Mutating a minibinder against a Poribacteria DUF123 protein

The target is a DUF123 domain-containing protein from a Poribacteria bacterium.

Target sequence, possibly one domain of the protein: MEIPSIVIIGDDSQAGTYFLRIHLKKNTTLKFGRFKKGKRILLPAGDYIYIGSALSEKGATSLARRLIRHATRSGDKPPHPIREKMINRFSERGLGPRDLLPKRGKTLHWNVDFLLDLSSAELVNIFAIRSAERLENRLAKRLEQDPHTEIIEPGLGANDTPGNTHLLRIRKNRMGWTSLTDTVKVVLEENALNQTNDVKD

Starting minibinder: SPEDERAFREVLLPYLLQVLYDLIKEYRKVKAGADGGSAAGKERMARLKSQIRQVSSVMDQIIREGEEAEAEEEAAAQ

Modelled complex:
Amino acid sequence: MEIPSIVIIGDDSQAGTYFLRIHLKKNTTLKFGRFKKGKRILLPAGDYIYIGSALSEKGATSLARRLIRHATRSGDKPPHPIREKMINRFSERGLGPRDLLPKRGKTLHWNVDFLLDLSSAELVNIFAIRSAERLENRLAKRLEQDPHTEIIEPGLGANDTPGNTHLLRIRKNRMGWTSLTDTVKVVLEENALNQTNDVKD
Amino acid sequence: SPEDERAFREVLLPYLLQVLYDLIKEYRKVKAGADGGSAAGKERMARLKSQIRQVSSVMDQIIREGEEAEAEEEAAAQ
């Protein structure tokens, strides 16, 4: 029985929240665009987890298009190997339009783009939750508190929103789908069982 | 084997999470719908809540067993 590289929870939203597991082959010093005025950040070799969301039902900020974009590098660089599997699996699940294959390499824009564009970095796993709900910040908070994660640079990966860190280093072999499933389970239960509190204006 | 047990949990848990997700979605639909305040709707919500707790409890047990197995492997590797 193989451990799945792609997990998709839910079956009818084109919006969602997602985790990317990224493997970095060697210690790398990197600027994340203009993040912290171009600060050079040392990233030790190892595995990283990124939390993001794509909360539109269509277009560039829908879940399928966002995830395929993450698996796509800039210029003529080859895409991450998982991209072909993602396109096939998304088609099987009715996630996104039929033609998800990008015509060009991406333009680097978000913080995580700069990491994923490295030849020494590989997108190895995705875990997606199909939902229009805003889950990203709560999931990021819980992952920051997880004993198997480490903050390399506070706020890294949190686009324009101040708060928690959305790109974290993880201990290898300790952040499989078991840990992510537990985190997602707890957040989903909190929303469902406490929804009356959230509806109050 | 330990590797096979871990692989099984890594497949089983996302499946159970899908079940949990579907139950939560139905619970929210009933709560928000026209029947949410009716006696029938309240009874349906109570059943769904019980089912959510049952699935959640099974998942908690599997997660705990997985964490114990990993701790034993880590201790043995030292």
């Amino acid at each position: 029985m193989e451990i799945p590289s792609i997990v998709i929870i839910g079956d009818d939203s084109q919006a969602g929240t997602y985790f990317l597991r990224i493997h970095l082959k060697k210690n790398t010093t990197l600027k994340f665009g203009r993040f912290k005025k171009g600060k050079r950040i040392l990233l030790p070799a190892g595995d990283y987890i990124y939390i993001g969301s794509a909360l539109s039902e269509k277009g560039a900020t829908s879940l399928a298009r966002r995830l395929i974009r993450h698996a796509t590098r800039s210029g003529d660089k080859p895409p991450h190997p998982i991209r072909e599997k993602m396109i096939n699996r998304f088609s099987e699940r009715g996630l996104g339009p039929r033609d998800l294959l990008p015509k060009r390499g991406k333009t680097l824009h978000w913080n995580v783009d700069f990491l994923l564009d490295l030849s020494s970095a590989e997108l190895v796993n995705i875990f997606a939750i199909r939902s229009a709900e805003r889950l990203e910040n709560r999931l990021a908070k819980r992952l920051e508190q997880d004993p198997h994660t480490e903050i390399i640079e506070p706020g890294l990966g949190a686009n324009d929103t101040p708060g928690n860190t959305h790109l974290l280093r993880i201990r290898k072999n300790r952040m499989g789908w078991t840990s992510l499933t537990d985190t997602v389970k707890v957040v989903l239960e909190e929303n469902a069982l406490n929804q009356t509190n959230d509806v109050k204006d | 084997s330990p590797e096979d047990e871990r692989a099984f949990r890594e497949v089983l848990l996302p499946y159970l999470l899908q079940v949990l997700y579907d139950l939560i979605k139905e619970y929210r639909k009933v709560k928000a719908g026209a029947d949410g305040g009716s006696a029938a709707g309240k009874e349906r919500m109570a059943r769904l809540k019980s089912q959510i707790r049952q699935v959640s409890s099974v998942m908690d047990q599997i997660i705990r067993e997985g964490e114990e197995a990993e701790a034993e492997e880590e201790a043995a590797a030292q």

All structures and binding effects here are computed by a model, not measured.

Round 1 makes I24V+R28K in the binder's first helix. I24 rests against the target's helical residues L188, E189 and A192, while R28 forms a salt bridge with target E133 and a hydrogen bond to the backbone of N191. The pair is predicted to be neutral, and the starting design remains the current lead. Valine only grazes L188 and E189, and lysine keeps the salt bridge without the hydrogen bond. New packing elsewhere, including binder Y21 on target L188, may compensate.

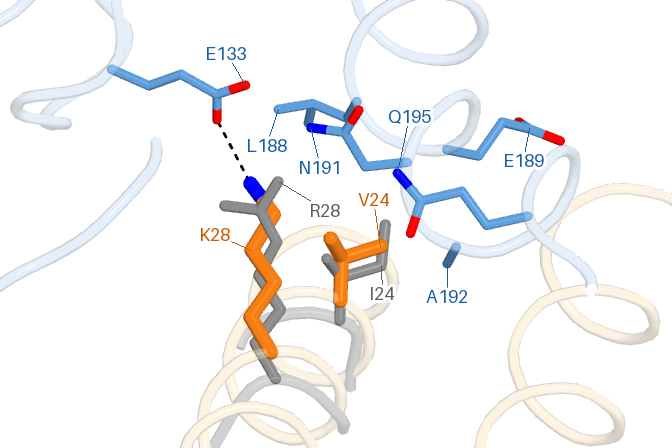
I24V+R28K near target E133, L188, E189 and N191, with old side chains gray, new ones orange and target residues blue. These views use one predicted model apiece and draw its polar contacts as dashes; a bond that most other predictions lack is treated as absent in the text.

Round 2 tries Y27F+E70S. Binder Y27 brushes target A192, and E70, on the second helix, has no steady partner. Predicted binding is essentially unchanged, so neither mutation is kept. Phenylalanine makes the same glancing contact and serine just reaches target R174, which suggests that little is gained or given up at either site.

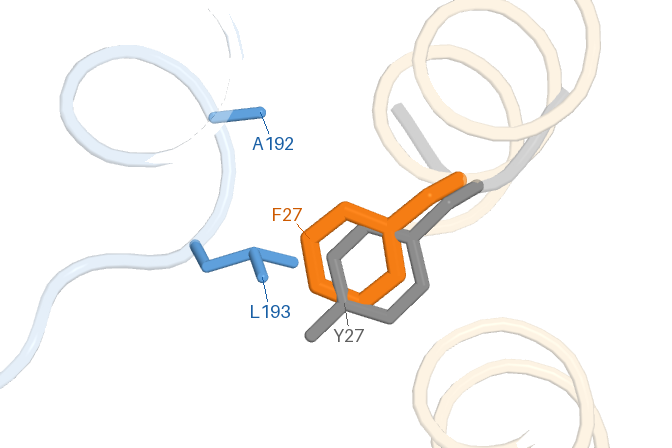
Y27F beside target A192 and L193.

In round 3 the mutations are F8L+E10S. F8 grazes target M1, whereas E10 lies against target I3, G176 and W177, hydrogen bonding to the W177 and T178 backbone and the T178 side chain. The variant scores level with the current lead and is set aside. Leucine has no stable contact, and serine loses the hydrogen bonds. The glutamate looks well placed at the start of a target helix, yet is apparently dispensable.

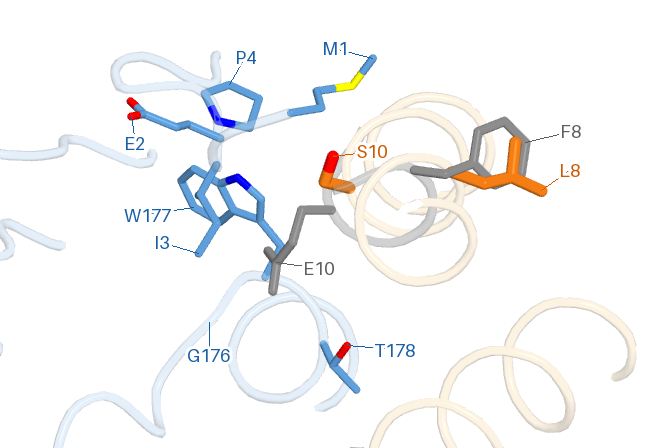
F8L+E10S with target M1, I3, G176, W177 and T178.

Round 4 tests F8L+Q18V. Besides F8's light touch on target M1, this concerns Q18, which hydrogen bonds to the backbone of target loop residue G10. Predicted binding is weaker. Leucine now packs against M1 and valine against target I9, but valine's side chain cannot hydrogen bond. Since F8L is tolerated in round 3, the lost bond to G10 is the likelier cause.

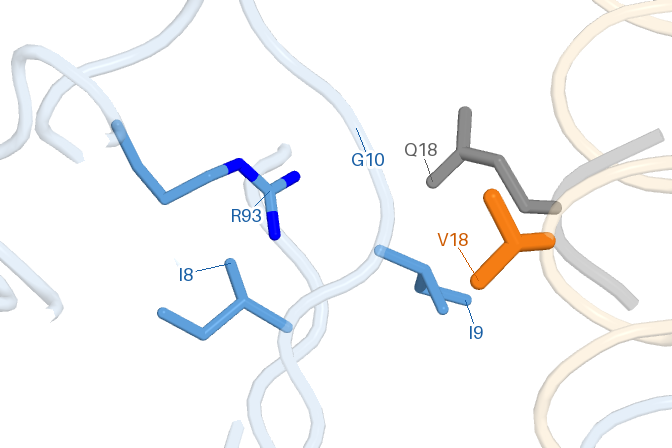
Q18V next to target I8, I9 and G10.

Round 5 combines R9H+L13E+K49A. R9 has no steady contact, L13 sits on target T178 and T181, and K49 leans on target L193. This design is expected to be a much weaker binder. Histidine finds no partner, and alanine nearly loses L193. Glutamate still reaches both threonines and even hydrogen bonds to T178, but partly burying a charge in place of leucine probably costs more than those bonds return. The other two mutations may share the blame.

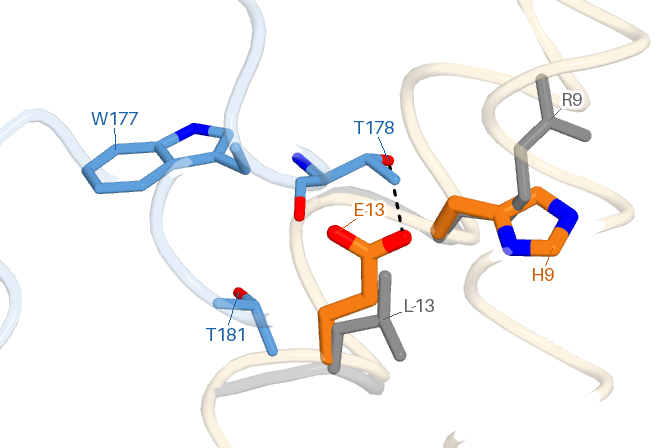
L13E and R9H, shown with target W177, T178 and T181.

Round 6 makes L13P+R28K, replacing the leucine on target T178 and T181 and the arginine that engages target E133 and N191. The combination is predicted to be deleterious. Lysine holds the salt bridge and touches target A192, while proline retains only T181. Given the neutral result with R28K in round 1, suspicion falls on proline, which covers less surface and lacks the backbone NH that a regular helix needs.

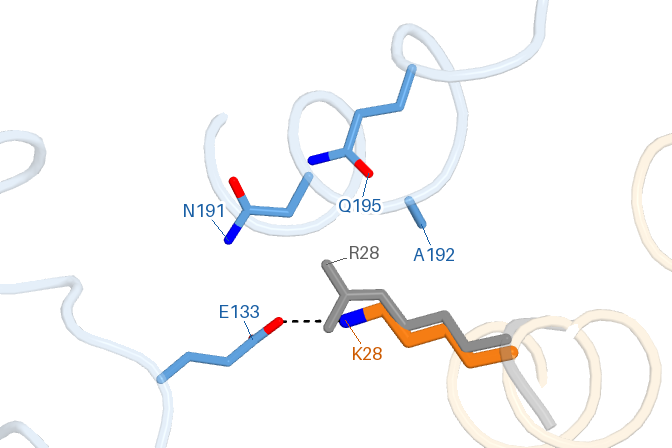
R28K among target E133, N191 and A192.

Round 7 introduces F8V+A34G+E70A. Apart from F8 skimming target M1, these binder residues make no consistent contact, and A34 lies in a loop. There is no appreciable change in predicted binding, and the starting design stays. None of the replacements engages the target, as one would expect of peripheral positions.

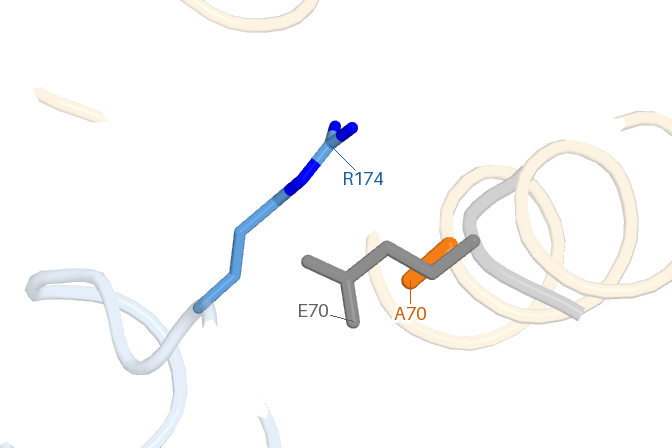
E70A and target R174.

Round 8 is E10G+Y21S. E10 makes its hydrogen bonds to target W177 and T178, and Y21 covers target I9 and G10 while bonding to the backbone of R130. The result scores below the current lead. Glycine is left with faint contacts to target P4 and W177, and serine hardly reaches I9. Shortening E10 is tolerated in round 3, so the missing aromatic ring is the more plausible cause, although glycine may also loosen the helix.

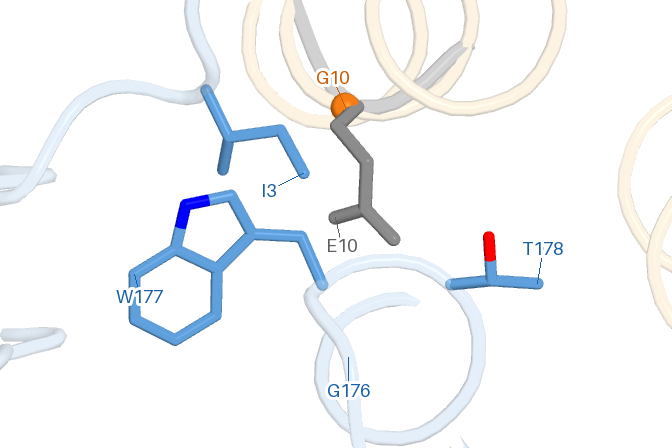
E10G beside target I3, G176, W177 and T178.

Round 9 tries Y21F+E70Q, changing that same tyrosine on target I9, G10 and R130 along with the unengaged E70. Predicted binding is stronger, and this becomes the current lead. Phenylalanine gives up the R130 hydrogen bond but keeps I9 and G10 and adds target S131 and L188. Glutamine settles against target R174. A ring without a hydroxyl may fit better between the target's strands and helix, though neither mutation is tested alone.

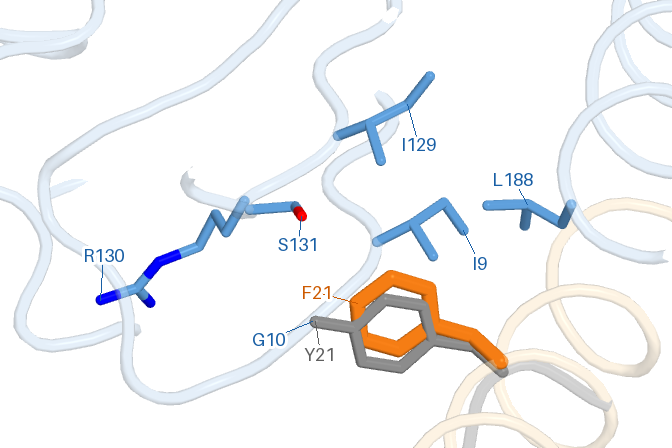
Y21F surrounded by target I9, G10, R130, S131 and L188.

Round 10 applies Q18D+S56I to this new lead. Q18 bonds to the target's G10 backbone, and S56, on the second helix, bonds to target K185 and E189. The pair is predicted to be strongly deleterious. The binder adopts a different pose, with aspartate salt bridged to target R142 and isoleucine on L188. Removing polar anchors from both helices probably undermines the original arrangement, and aspartate would also bring negative charge toward target D11 and D12.

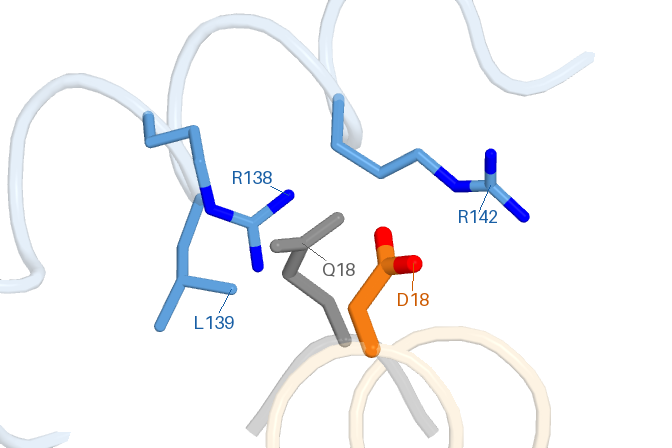
Q18D near target R138, L139 and R142, with the old binder laid onto the new pose.

Round 11 makes I24V+K25Q+R28K. I24 contacts target L188, E189 and A192, K25 pairs with target D12, and R28 pairs with E133 and touches N191. The variant scores about the same as the current lead and is not carried forward. Valine retains only A192, glutamine loses D12, and lysine preserves the E133 bridge. The D12 salt bridge thus seems to matter little, though a new contact between binder F21 and target I129 could mask a loss.

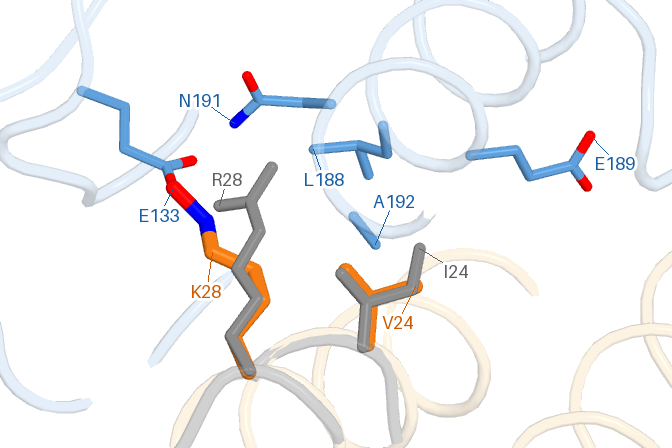
I24V and R28K with target E133, L188, E189 and A192.

Round 12 tests F8Q+E74D. In the current lead, F8 lies against target M1 and E74 forms a salt bridge with target R174. The effect is predicted to be neutral, and the lead is unchanged. Aspartate maintains the bridge, while both Q8 and binder V11 lose M1. Packing on the target's first residue, which may well be mobile, appears to be worth little.

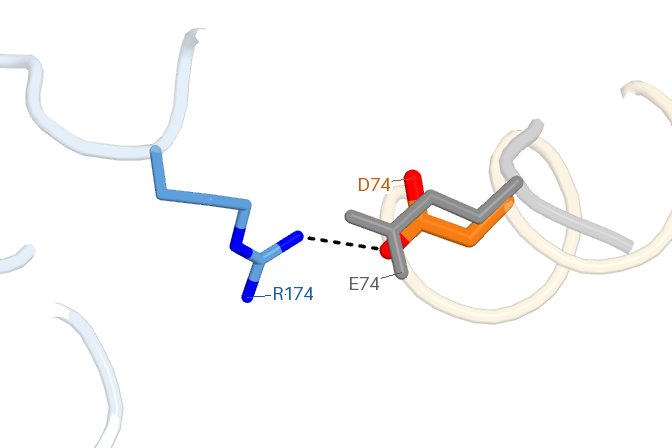
E74D opposite target R174.

Round 13 brings I24L+E67Y. I24 sits on target L188, E189 and A192, and E67 lies close to the like charge of target D182. This design is expected to be a stronger binder and takes over as the current lead. Leucine keeps the same partners, while tyrosine packs against target S179 and D182 and hydrogen bonds to the latter. Exchanging repulsion for packing is an attractive explanation, but leucine's different shape may contribute too.

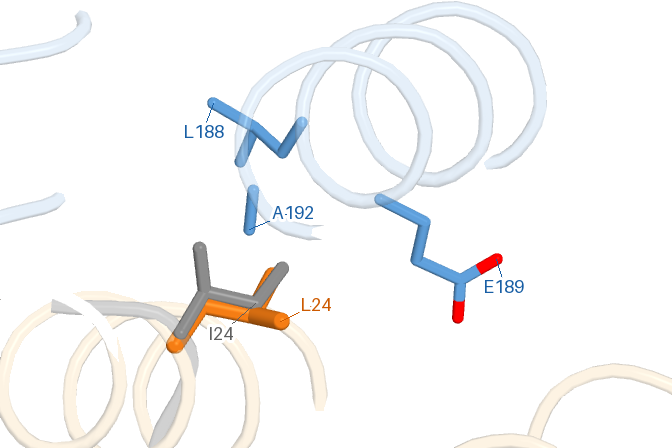
I24L against target L188, E189 and A192.

Round 14 combines V11N+P14I+K31R. At this stage V11 touches target M1, P14 rests on target W177, and K31 pairs with target D198. The set is predicted to be beneficial, and all three mutations enter the current lead. Asparagine bonds to the backbone of target E2, and isoleucine spans target P4, V7 and W177. Arginine trades the salt bridge for a bond to the target's A192 backbone and packing on Q195 and V199. Isoleucine plausibly both fills a hydrophobic patch and regularizes the helix, but the credit cannot be divided.

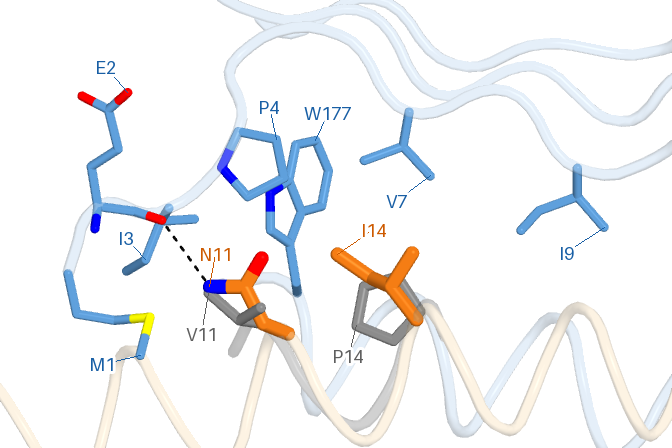
P14I and V11N with target M1, E2, P4, V7 and W177.

Round 15 makes R28K+D60N. R28 bridges to target E133 and touches A192, and D60 bridges to target K185. Predicted binding holds steady, so the current lead stands. Lysine keeps both of arginine's partners, and asparagine hydrogen bonds to K185. A neutral acceptor at position 60 seems to serve about as well as a charged one.

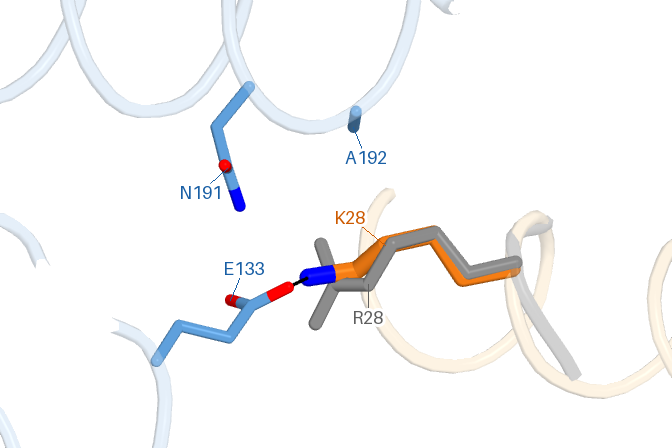
R28K alongside target E133, N191 and A192.

Round 16 tries N11L+R28Y. N11 bonds to the backbone of target E2, and R28 engages target E133 and A192. The variant scores far below the current lead. The binder docks differently, with leucine on target H148, T149 and I170 and tyrosine just brushing N194 and D198. Earlier leads have a nonpolar valine at position 11, and every R28K variant keeps the E133 bridge, so losing the positive charge at 28 is a reasonable, if unproven, explanation.

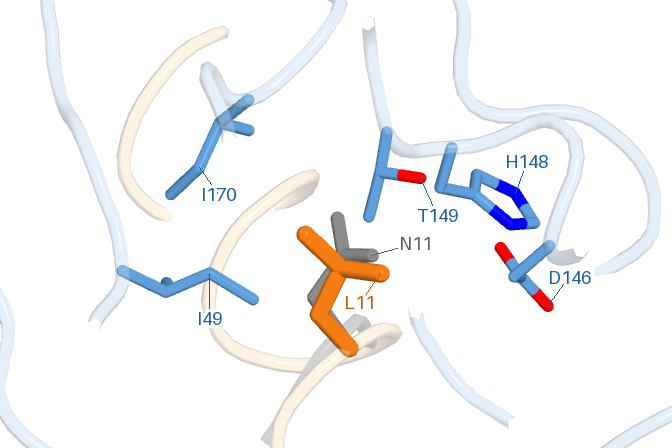
N11L near target H148, T149 and I170, with the old binder superposed on the new pose.

Round 17 tests R28K+Y67F. R28 again starts on target E133 and A192, while Y67 lies across target T178, S179 and D182 and hydrogen bonds to D182. The pair is predicted to be neutral and is not adopted. Lysine preserves the bridge, and phenylalanine stays on T178 and S179 without the hydrogen bond. Any benefit at position 67 therefore probably comes from the ring or from removing glutamate, more than from the hydroxyl.

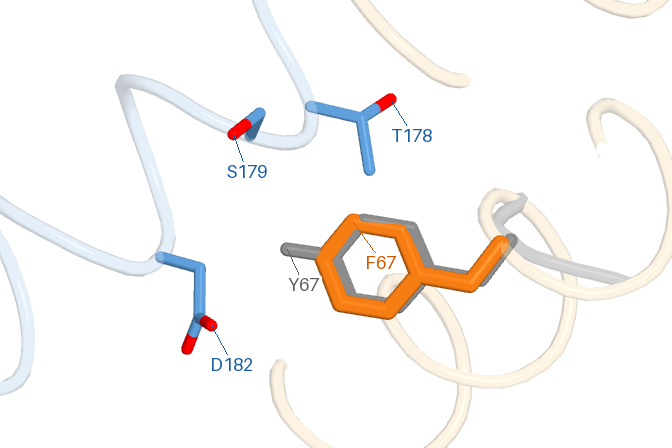
Y67F over target T178, S179 and D182.

The best design is the one from round 14, carrying V11N+P14I+Y21F+I24L+K31R+E67Y+E70Q. Its predicted binding is much stronger than that of the starting design, and its interface is modelled with confidence.

Final sequence: SPEDERAFRENLLIYLLQVLFDLLKEYRKVRAGADGGSAAGKERMARLKSQIRQVSSVMDQIIREGYEAQAEEEAAAQ

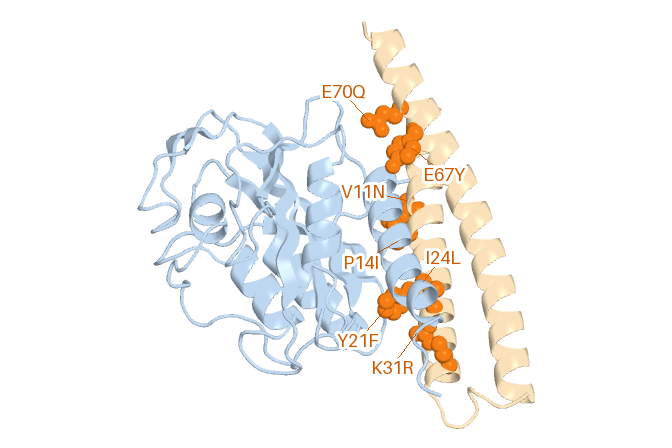
The final complex, with the target pale blue, the binder pale orange and side chains that differ from the start as orange spheres.

The predictions favor a hydrophobic stripe along the binder's first helix. L13 covers target T178 and T181, I14 meets target P4, V7 and W177, and L24 follows the target helix from L188 to L193. Between them, L17 (never varied) and the aromatic F21 reach both that helix and the strand carrying target I9. Polar groups flank the stripe: binder Q18 bonds to the target's G10 backbone, and arginine or lysine at 28 pairs with target E133. Binder N11 and R31 add backbone hydrogen bonds at either end, although their separate value is unknown.

On the second helix, the favored design has a small hydrogen-bonding residue at 56 for target K185 and E189, an acceptor at 60 for K185, an aromatic ring in place of an acid at 67 near target D182, and glutamine at 70 by target R174. Binder positions 8, 10, 25, 27 and 74 tolerate at least some substitution. The changes to avoid, each inferred from combined mutations, are an acid or proline at 13, a small residue at 21, loss of the hydrogen bonds at 18 and 56, and loss of the positive charge at 28.